# Reshaping a minibinder against a Myxococcota macro domain

The target is a macro domain-containing protein from Myxococcota.

Target sequence: MPTLFTKGDLFNEPGISAFAHGCDCAGGMSAGVAAAFKKRWPRMFEEYAVRCQDGRFKLGDVFVWNEGKETVFNLAIQEHWKKKAKYPALVTALEKMLPLAEAAGIETIGLPRIGAGLGGLDFPRVKRILTDVAAGSRVALVVFDQYIRKAPPAAT

Starting binder sequence: DDEDEEAELKFRFMKILKELFEYAEKNKDKKLAKLVNEAILEFENNGDIYNMEALEKVLKYLKSQ

This is the structural model for those sequences.
């Protein structure tokens, strides 16, 4: 599927109930976009932190969280927030994520600017990686590359 | 090996903001932590390190201390 790059608010877009983001392996989901994920799914953070402590979340791993009708793919792309994220880890994690999403019947995954903030990756290169990895999948990636705050979607 | 200077500057800048956030959390300065987190969010959401609004709020707060 083609990857879409759009403006919006990842957490308040109608039709987005599956999410992915980049994580470090050290339990540092504490600032920026990562803190927004922690705030929305605090029980997900608690399990993520345990996996980090136990060495069960390493570069290239995917930790899947299901809560209600929402799914979050936590992608291990960075060892620690003081170090840059790694492109091979991003690729490996995306390649694991897409079959998992397909098996779960997920058609669309919303992402922020994965790896480009505190991860220090070059976003143009990240965009090419996302587009290339998703090209052979039934899953459409929707990347919110410019934030526009939206009101929460109305119940339908 | 000509690294993208802009990408390296952005990474160094984000590390400074994260260090400042960690400092604010360690000292229980909730206002500073909130302002710094808003600056981190703004950059992560839009990728524009030249938007001074969030940084100006951090600086104004620090000067008032």
């Amino acid at each position: 599927m083609p990857t879409l790059f759009t403006k919006g608010d990842l957490f308040n877009e109608p039709g987005i109930s599956a999410f992915a983001h980049g994580c470090d392996c050290a339990g540092g989901m504490s600032a920026g976009v990562a803190a927004a994920f922690k705030k929305r799914w605090p029980r997900m953070f608690e399990e993520y932190a345990v996996r980090c402590q136990d060495g069960r979340f390493k570069l290239g791993d995917v930790f899947v969280w299901n809560e209600g009708k929402e799914t979050v793919f936590n992608l291990a792309i960075q060892e620690h927030w003081k170090k840059k994220a790694k492109y091979p880890a991003l690729v490996t994690a995306l390649e694991k994520m897409l079959p998992l999403a397909e098996a779960a019947g997920i058609e669309t995954i919303g992402l922020p600017r994965i790896g480009a903030g505190l991860g220090g990756l070059d976003f143009p290169r990240v965009k090419r990686i996302l587009t290339d990895v998703a090209a052979g999948s039934r899953v459409a990636l929707v990347v919110f590359d410019q934030y526009i705050r939206k009101a929460p979607p109305a119940a339908t | 090996d000509d690294e993208d200077e802009e990408a390296e500057l952005k990474f160094r800048f984000m590390k400074i903001l994260k260090e400042l956030f960690e400092y604010a959390e360690k000292n229980k300065d909730k206002k500073l932590a909130k302002l710094v987190n808003e600056a981190i969010l703004e950059f992560e959401n839009n990728g524009d390190i030249y938007n001074m609004e969030a940084l100006e709020k951090v600086l104004k707060y620090l000067k008032s201390q």

Every structure and outcome here was computed, and no binding was measured.

## Around the target's Y147 and G117

The first variant, M14G/F21H/N45M, was computed to be favorable and became the best design so far. On the binder's helix 2, N45 had rested against the target's Y147, and methionine also reached V33, plausibly a better match for that hydrophobic pair. Helix 1 gave up contact: G14 only grazed the target's L118, and H21 kept A31 but let go of S30. No single change can take the credit.

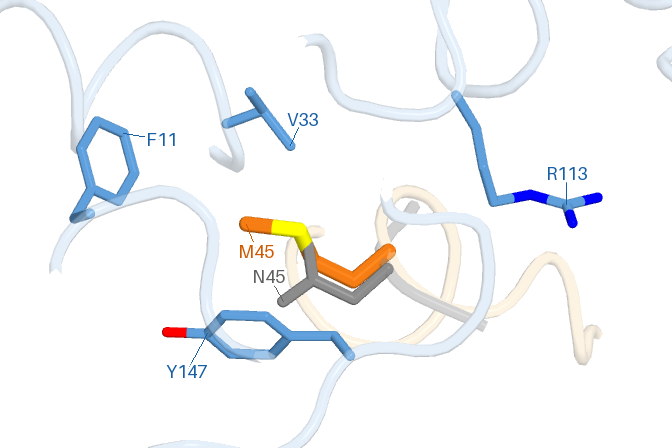
N45M near the target's V33 and Y147, with the old side chain gray, the new one orange and target residues blue. In every panel, a dashed line is a polar contact in that particular model; some don't hold up in repeat predictions, and the text doesn't count them.

A7Y/M45F came out unfavorable in the prediction. Y7 lay against the target's D122 as alanine had, and F45 met the same V33 and Y147 as methionine. The rings found no new partners, and the contacts leave the decline unexplained.

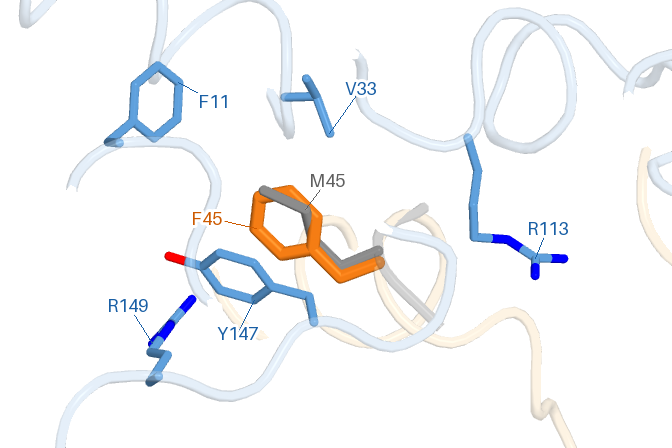
M45F with the target's V33, Y147 and R149.

For D1Y/E19K/F43W, the computed result was unfavorable. The binder's position 1 stayed clear of the target, K19 still leaned on the target's W81, and W43 reached L118 as well as G117. Extra contact did not make a better design, for reasons that were not apparent.

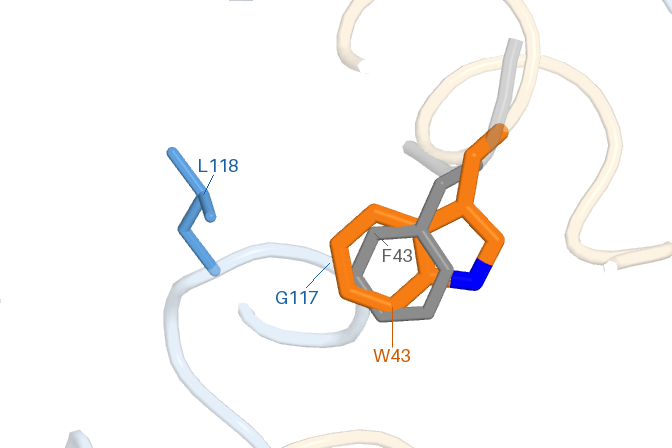
F43W beside the target's G117 and L118.

E3V/K15M/I40N was computed to be strongly unfavorable, and the binder could no longer be placed reliably. Previously, E3 had brushed the target's D122, K15 had touched K82, and I40 had nestled against A31, G32 and L118. Putting a polar amide on that nonpolar patch is one plausible cause.

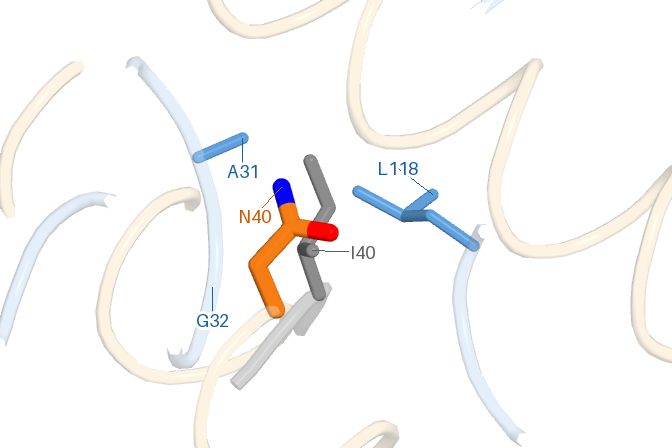
I40N with the target's A31, G32 and L118.

## The backbone at the target's V33 and L118

The prediction for F43I/E44Q was unfavorable. The binder's E44 had hydrogen-bonded to the backbone of the target's V33 and L118, while glutamine kept only the V33 bond. A carboxylate can accept hydrogen bonds from backbone NH groups through both oxygens, which may explain why the similarly shaped amide fell short. I43 still touched the target's G117.

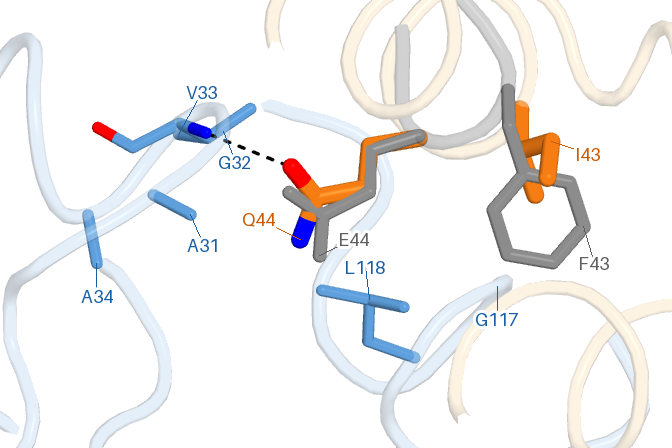
E44Q and F43I among the target's G32, V33, G117 and L118.

F43L/E44K proved strongly unfavorable in the calculation, leaving the binding position uncertain. Besides replacing the ring beside the target's G117, it reversed the charge at binder position 44. Lysine cannot accept hydrogen bonds as glutamate does, so it probably could not bridge the target's V33 and L118.

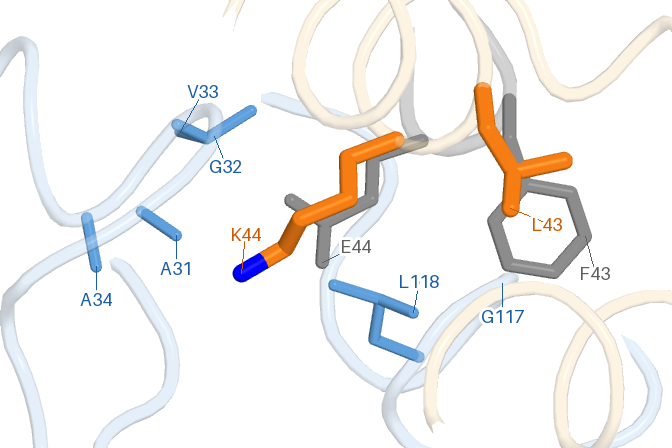
E44K and F43L near the target's V33, G117 and L118.

## Across the target's K84, A31 and G32

On helix 1, E8D/F11L was computed to be unfavorable. The shorter D8 lost the salt bridge to the target's K84. F11 had covered the target's K83, K84 and G120, whereas leucine only skimmed G120. Both changes kept their general chemistry, suggesting that reach mattered here.

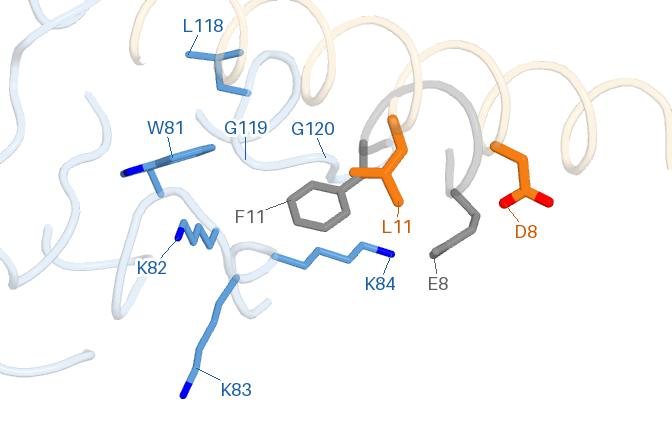
F11L and E8D with the target's K83, K84 and G120.

A strongly unfavorable prediction followed for E3I/H21W/F43Q. I3 remained at the fringe of the target's D122, and W21 added S30 to its contact with A31. Q43, however, nearly lost the target's G117. Glycine leaves its backbone exposed for a flat ring to lie on, so losing phenylalanine may have contributed.

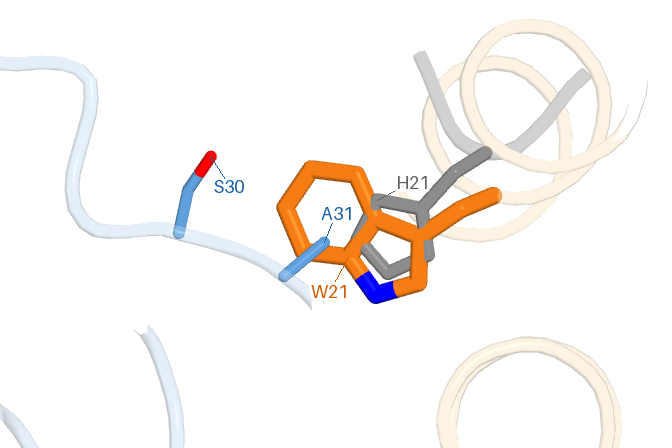
H21W beside the target's S30 and A31.

E38L/E44K was also computed to be strongly unfavorable, with no dependable placement on the target. The binder's E38 had made no lasting contact, so suspicion again fell on losing E44's bonds to the target's V33 and L118.

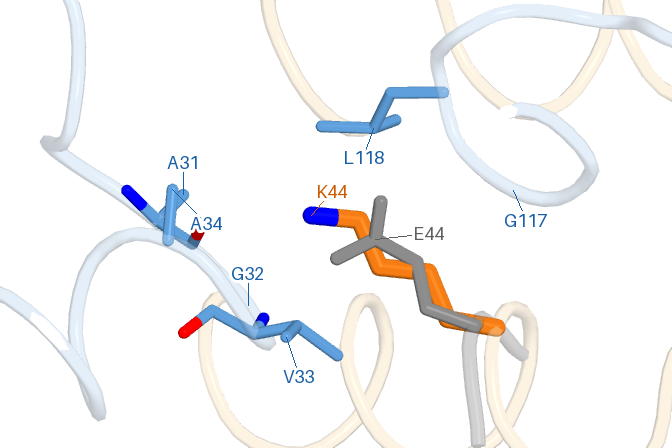
E44K near the target's V33 and L118, with the variant laid onto the earlier design's pose.

With D2W/A7H/I40E, the computed effect was strongly unfavorable. W2 stayed off the target, while H7 and E40 gained hydrogen bonds to the backbone of the target's G120 and G32, respectively. But E40 lost isoleucine's contact with L118. As with asparagine, a polar group at this position may have been a poor trade for hydrophobic contact.

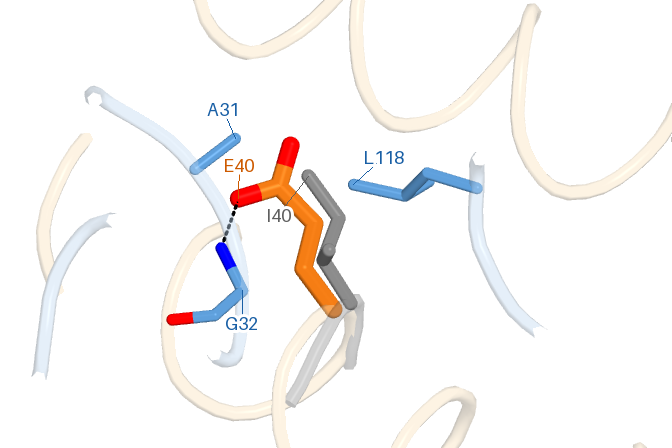
I40E with the target's A31, G32 and L118.

## Helix 1 between the target's K82 and D122

A7T/F11Y was computed to be favorable and was carried forward as the best design so far. Each change added a hydroxyl. T7 stayed against the target's D122 and now hydrogen-bonded to it, while Y11 kept a ring against K84 and G120 and bonded to the K82 backbone. The pair seems to have added polar bonds while largely preserving the fit.

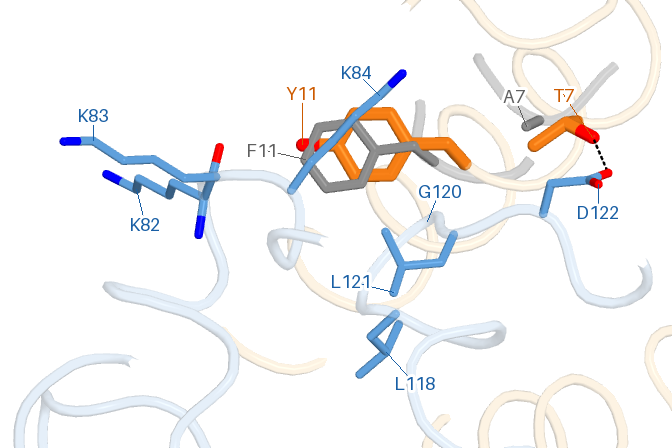
F11Y and A7T with the target's K82, K84, G120 and D122.

The calculation rated T7Q/Y11L/G14L unfavorable. Q7 traded the bond to the target's D122 for one to the L121 backbone, and L11 could not bond to K82. L14 pressed against the target's G117 and L118, but the binder's I40 and F43 lost their hold on L118 and G117, respectively. The added bulk may have displaced helix 2.

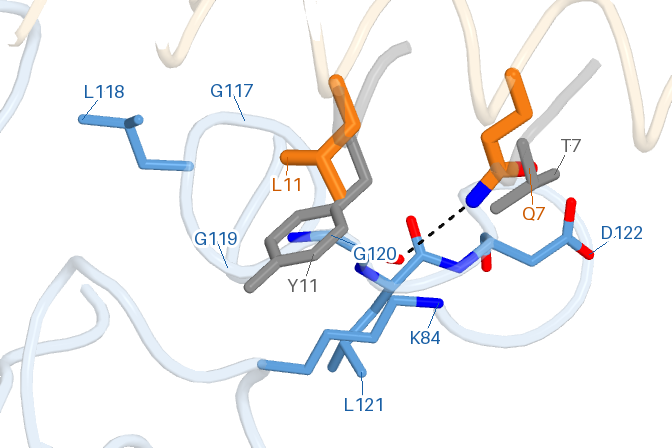
Y11L and T7Q near the target's K84, L118, L121 and D122.

## From the target's S30 and G32 to W81

G14V/N37F was computed to be strongly unfavorable, and no trustworthy complex emerged. G14 had sat just within reach of the target's L118, and N37 had hydrogen-bonded to the G32 backbone. Phenylalanine's side chain cannot make that bond, and either larger residue might have crowded the interface.

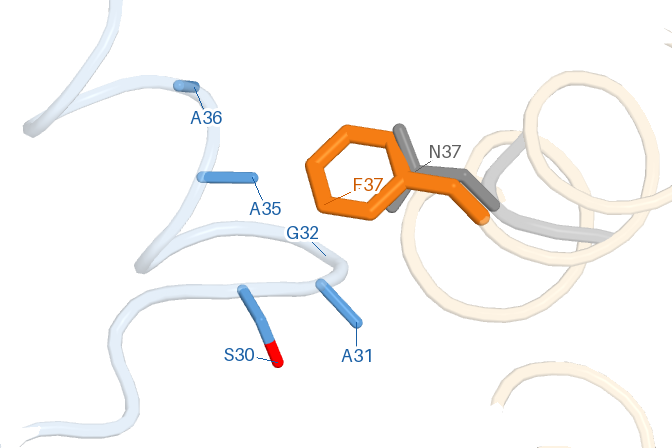
N37F near the target's A31 and G32, with the variant laid onto the earlier design's pose.

K15Q/L41F earned a favorable prediction and became the best design so far. K15 had only brushed the target's W81 and K82, whereas glutamine settled against W81 and bonded to its backbone. F41 kept leucine's contacts with the target's G32 and V33 and extended to A36 and Y147, apparently filling that nonpolar surface better. The binder's Y11 also gained a bond to the target's K84 backbone.

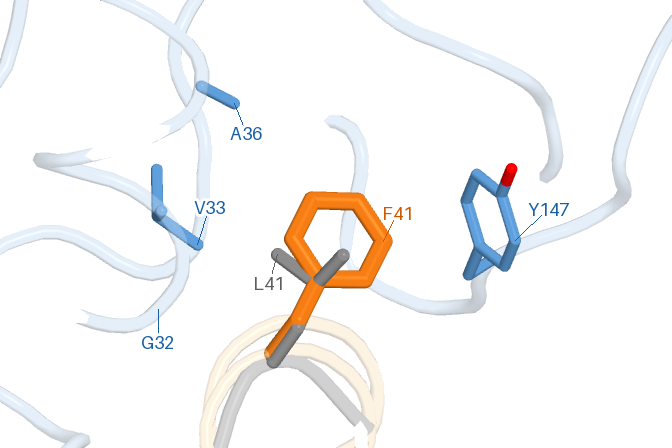
L41F with the target's G32, V33, A36 and Y147.

K18M/D48L was computed to be unfavorable. Methionine retained lysine's contacts with the target's A31, W81 and L118 but lost the hydrogen bond to S30. Binder position 48 had no steady contact before or after, which suggests that lysine's polar tip mattered.

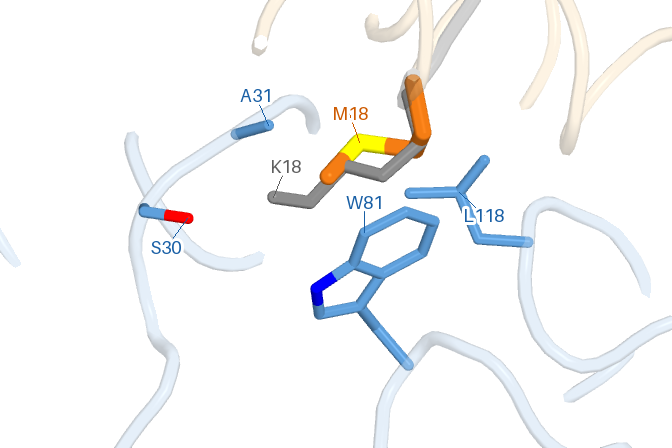
K18M among the target's S30, A31, W81 and L118.

For K18M/F43N, the prediction was strongly unfavorable. The bond to the target's S30 disappeared again, and N43 scarcely reached G117. The steeper decline than in the previous variant points toward the loss of the binder's F43, though that change was never tested alone.

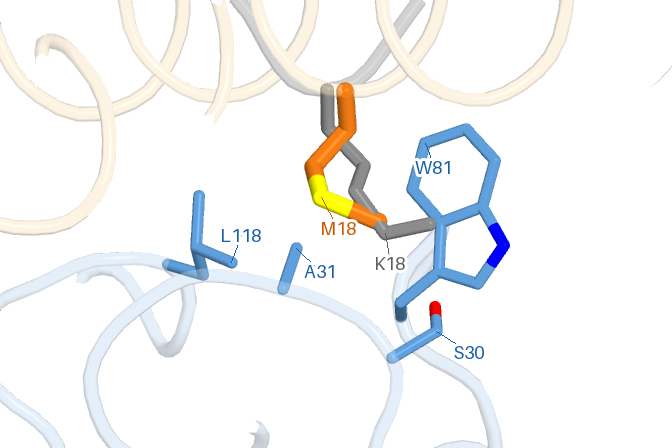
K18M with the target's S30, A31, W81 and L118.

N37S/F43N likewise came out strongly unfavorable in the calculation. Serine preserved the bond to the target's G32 backbone, but N43 again withdrew from G117. The binder's neighboring E44 lost both its G117 contact and its bond to L118, hinting that F43 had helped seat it.

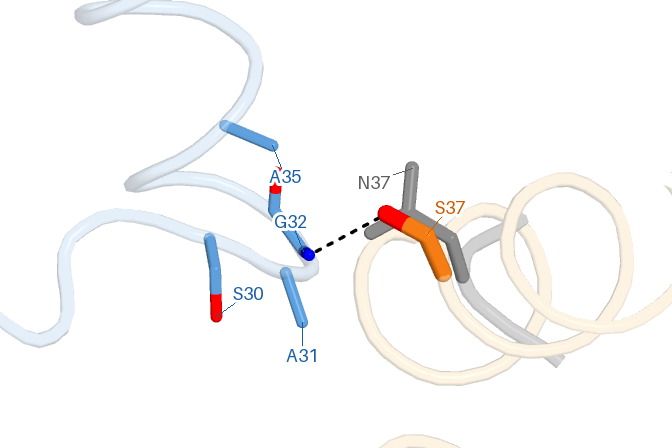
N37S beside the target's A31 and G32.

Q15M/F41N was computed to be strongly unfavorable. M15 touched the target's W81 without bonding to it, and N41 kept only G32, abandoning V33, A36 and Y147. The binder's Y11 also lost its bonds to the target's K82 and K84, so both helices appear to have loosened.

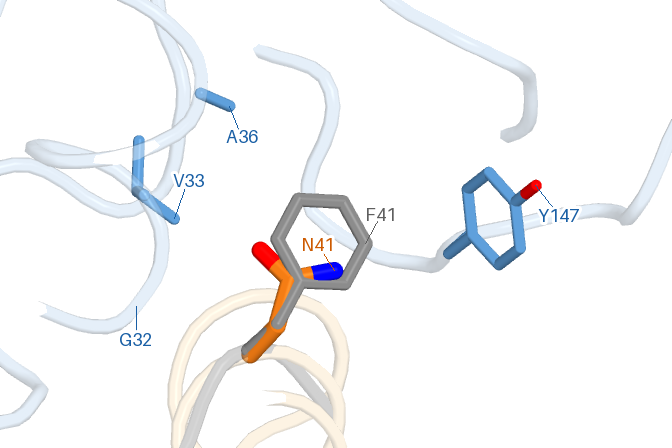
F41N with the target's G32, V33, A36 and Y147.

E19N/H21V gave an unfavorable computed result. N19 lost contact with the target's W81, and V21 touched W81 instead of A31. The binder's K18 picked up new contacts, but E8's salt bridge and Y11's backbone bonds vanished, suggesting that helix 1 had shifted.

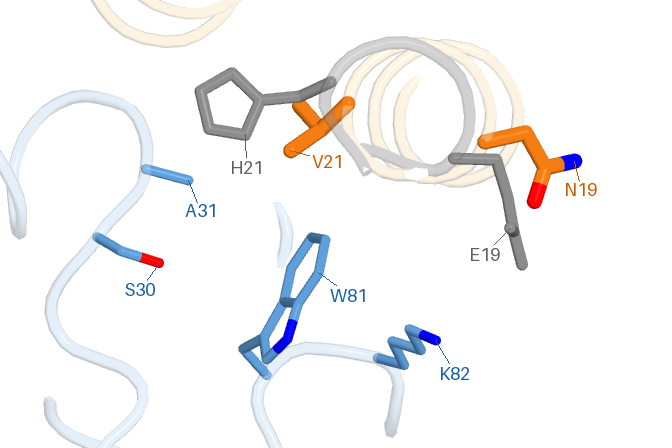
H21V and E19N near the target's A31, W81 and K82.

## The whole interface

The best design overall combined M14G/F21H/N45M, A7T/F11Y and K15Q/L41F. It was computed to be far more favorable than the start, with a confidently predicted interface.

Final binder sequence: DDEDEETELKYRFGQILKELHEYAEKNKDKKLAKLVNEAIFEFEMNGDIYNMEALEKVLKYLKSQ

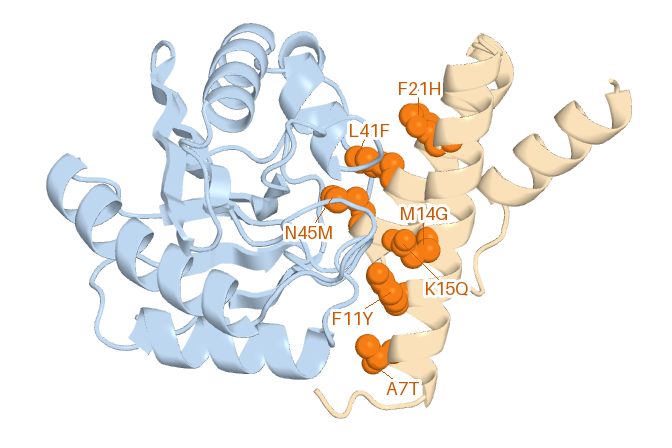
The final complex, with the target pale blue, the binder pale orange and side chains that differ from the start as orange spheres.

Because changes came in groups, the preferences at each position are inferences. On helix 2, the predictions favor glutamate at 44 to bridge the backbone of the target's V33 and L118. Around it, they favor nonpolar side chains: I40 against the target's A31, G32 and L118, F43 against G117, and F41 and M45 against V33 and Y147. A small polar residue such as N37 can bond to the target's G32 backbone.

On helix 1, they favor side chains that both lie against the target and hydrogen-bond to it: T7 with the target's D122, Y11 with K82 and K84, Q15 with W81, and K18 with S30. Glutamate at 8 has the length to reach the target's K84, and glycine at 14 may leave useful room.

The predictions argue against lysine or glutamine at binder position 44, polar residues at 40, 41 or 43, leucine at 11, and methionine at 15 or 18. Bulk that merely added contacts did not reliably help, and the favored designs all kept E44's backbone bonds and the nonpolar contacts around them.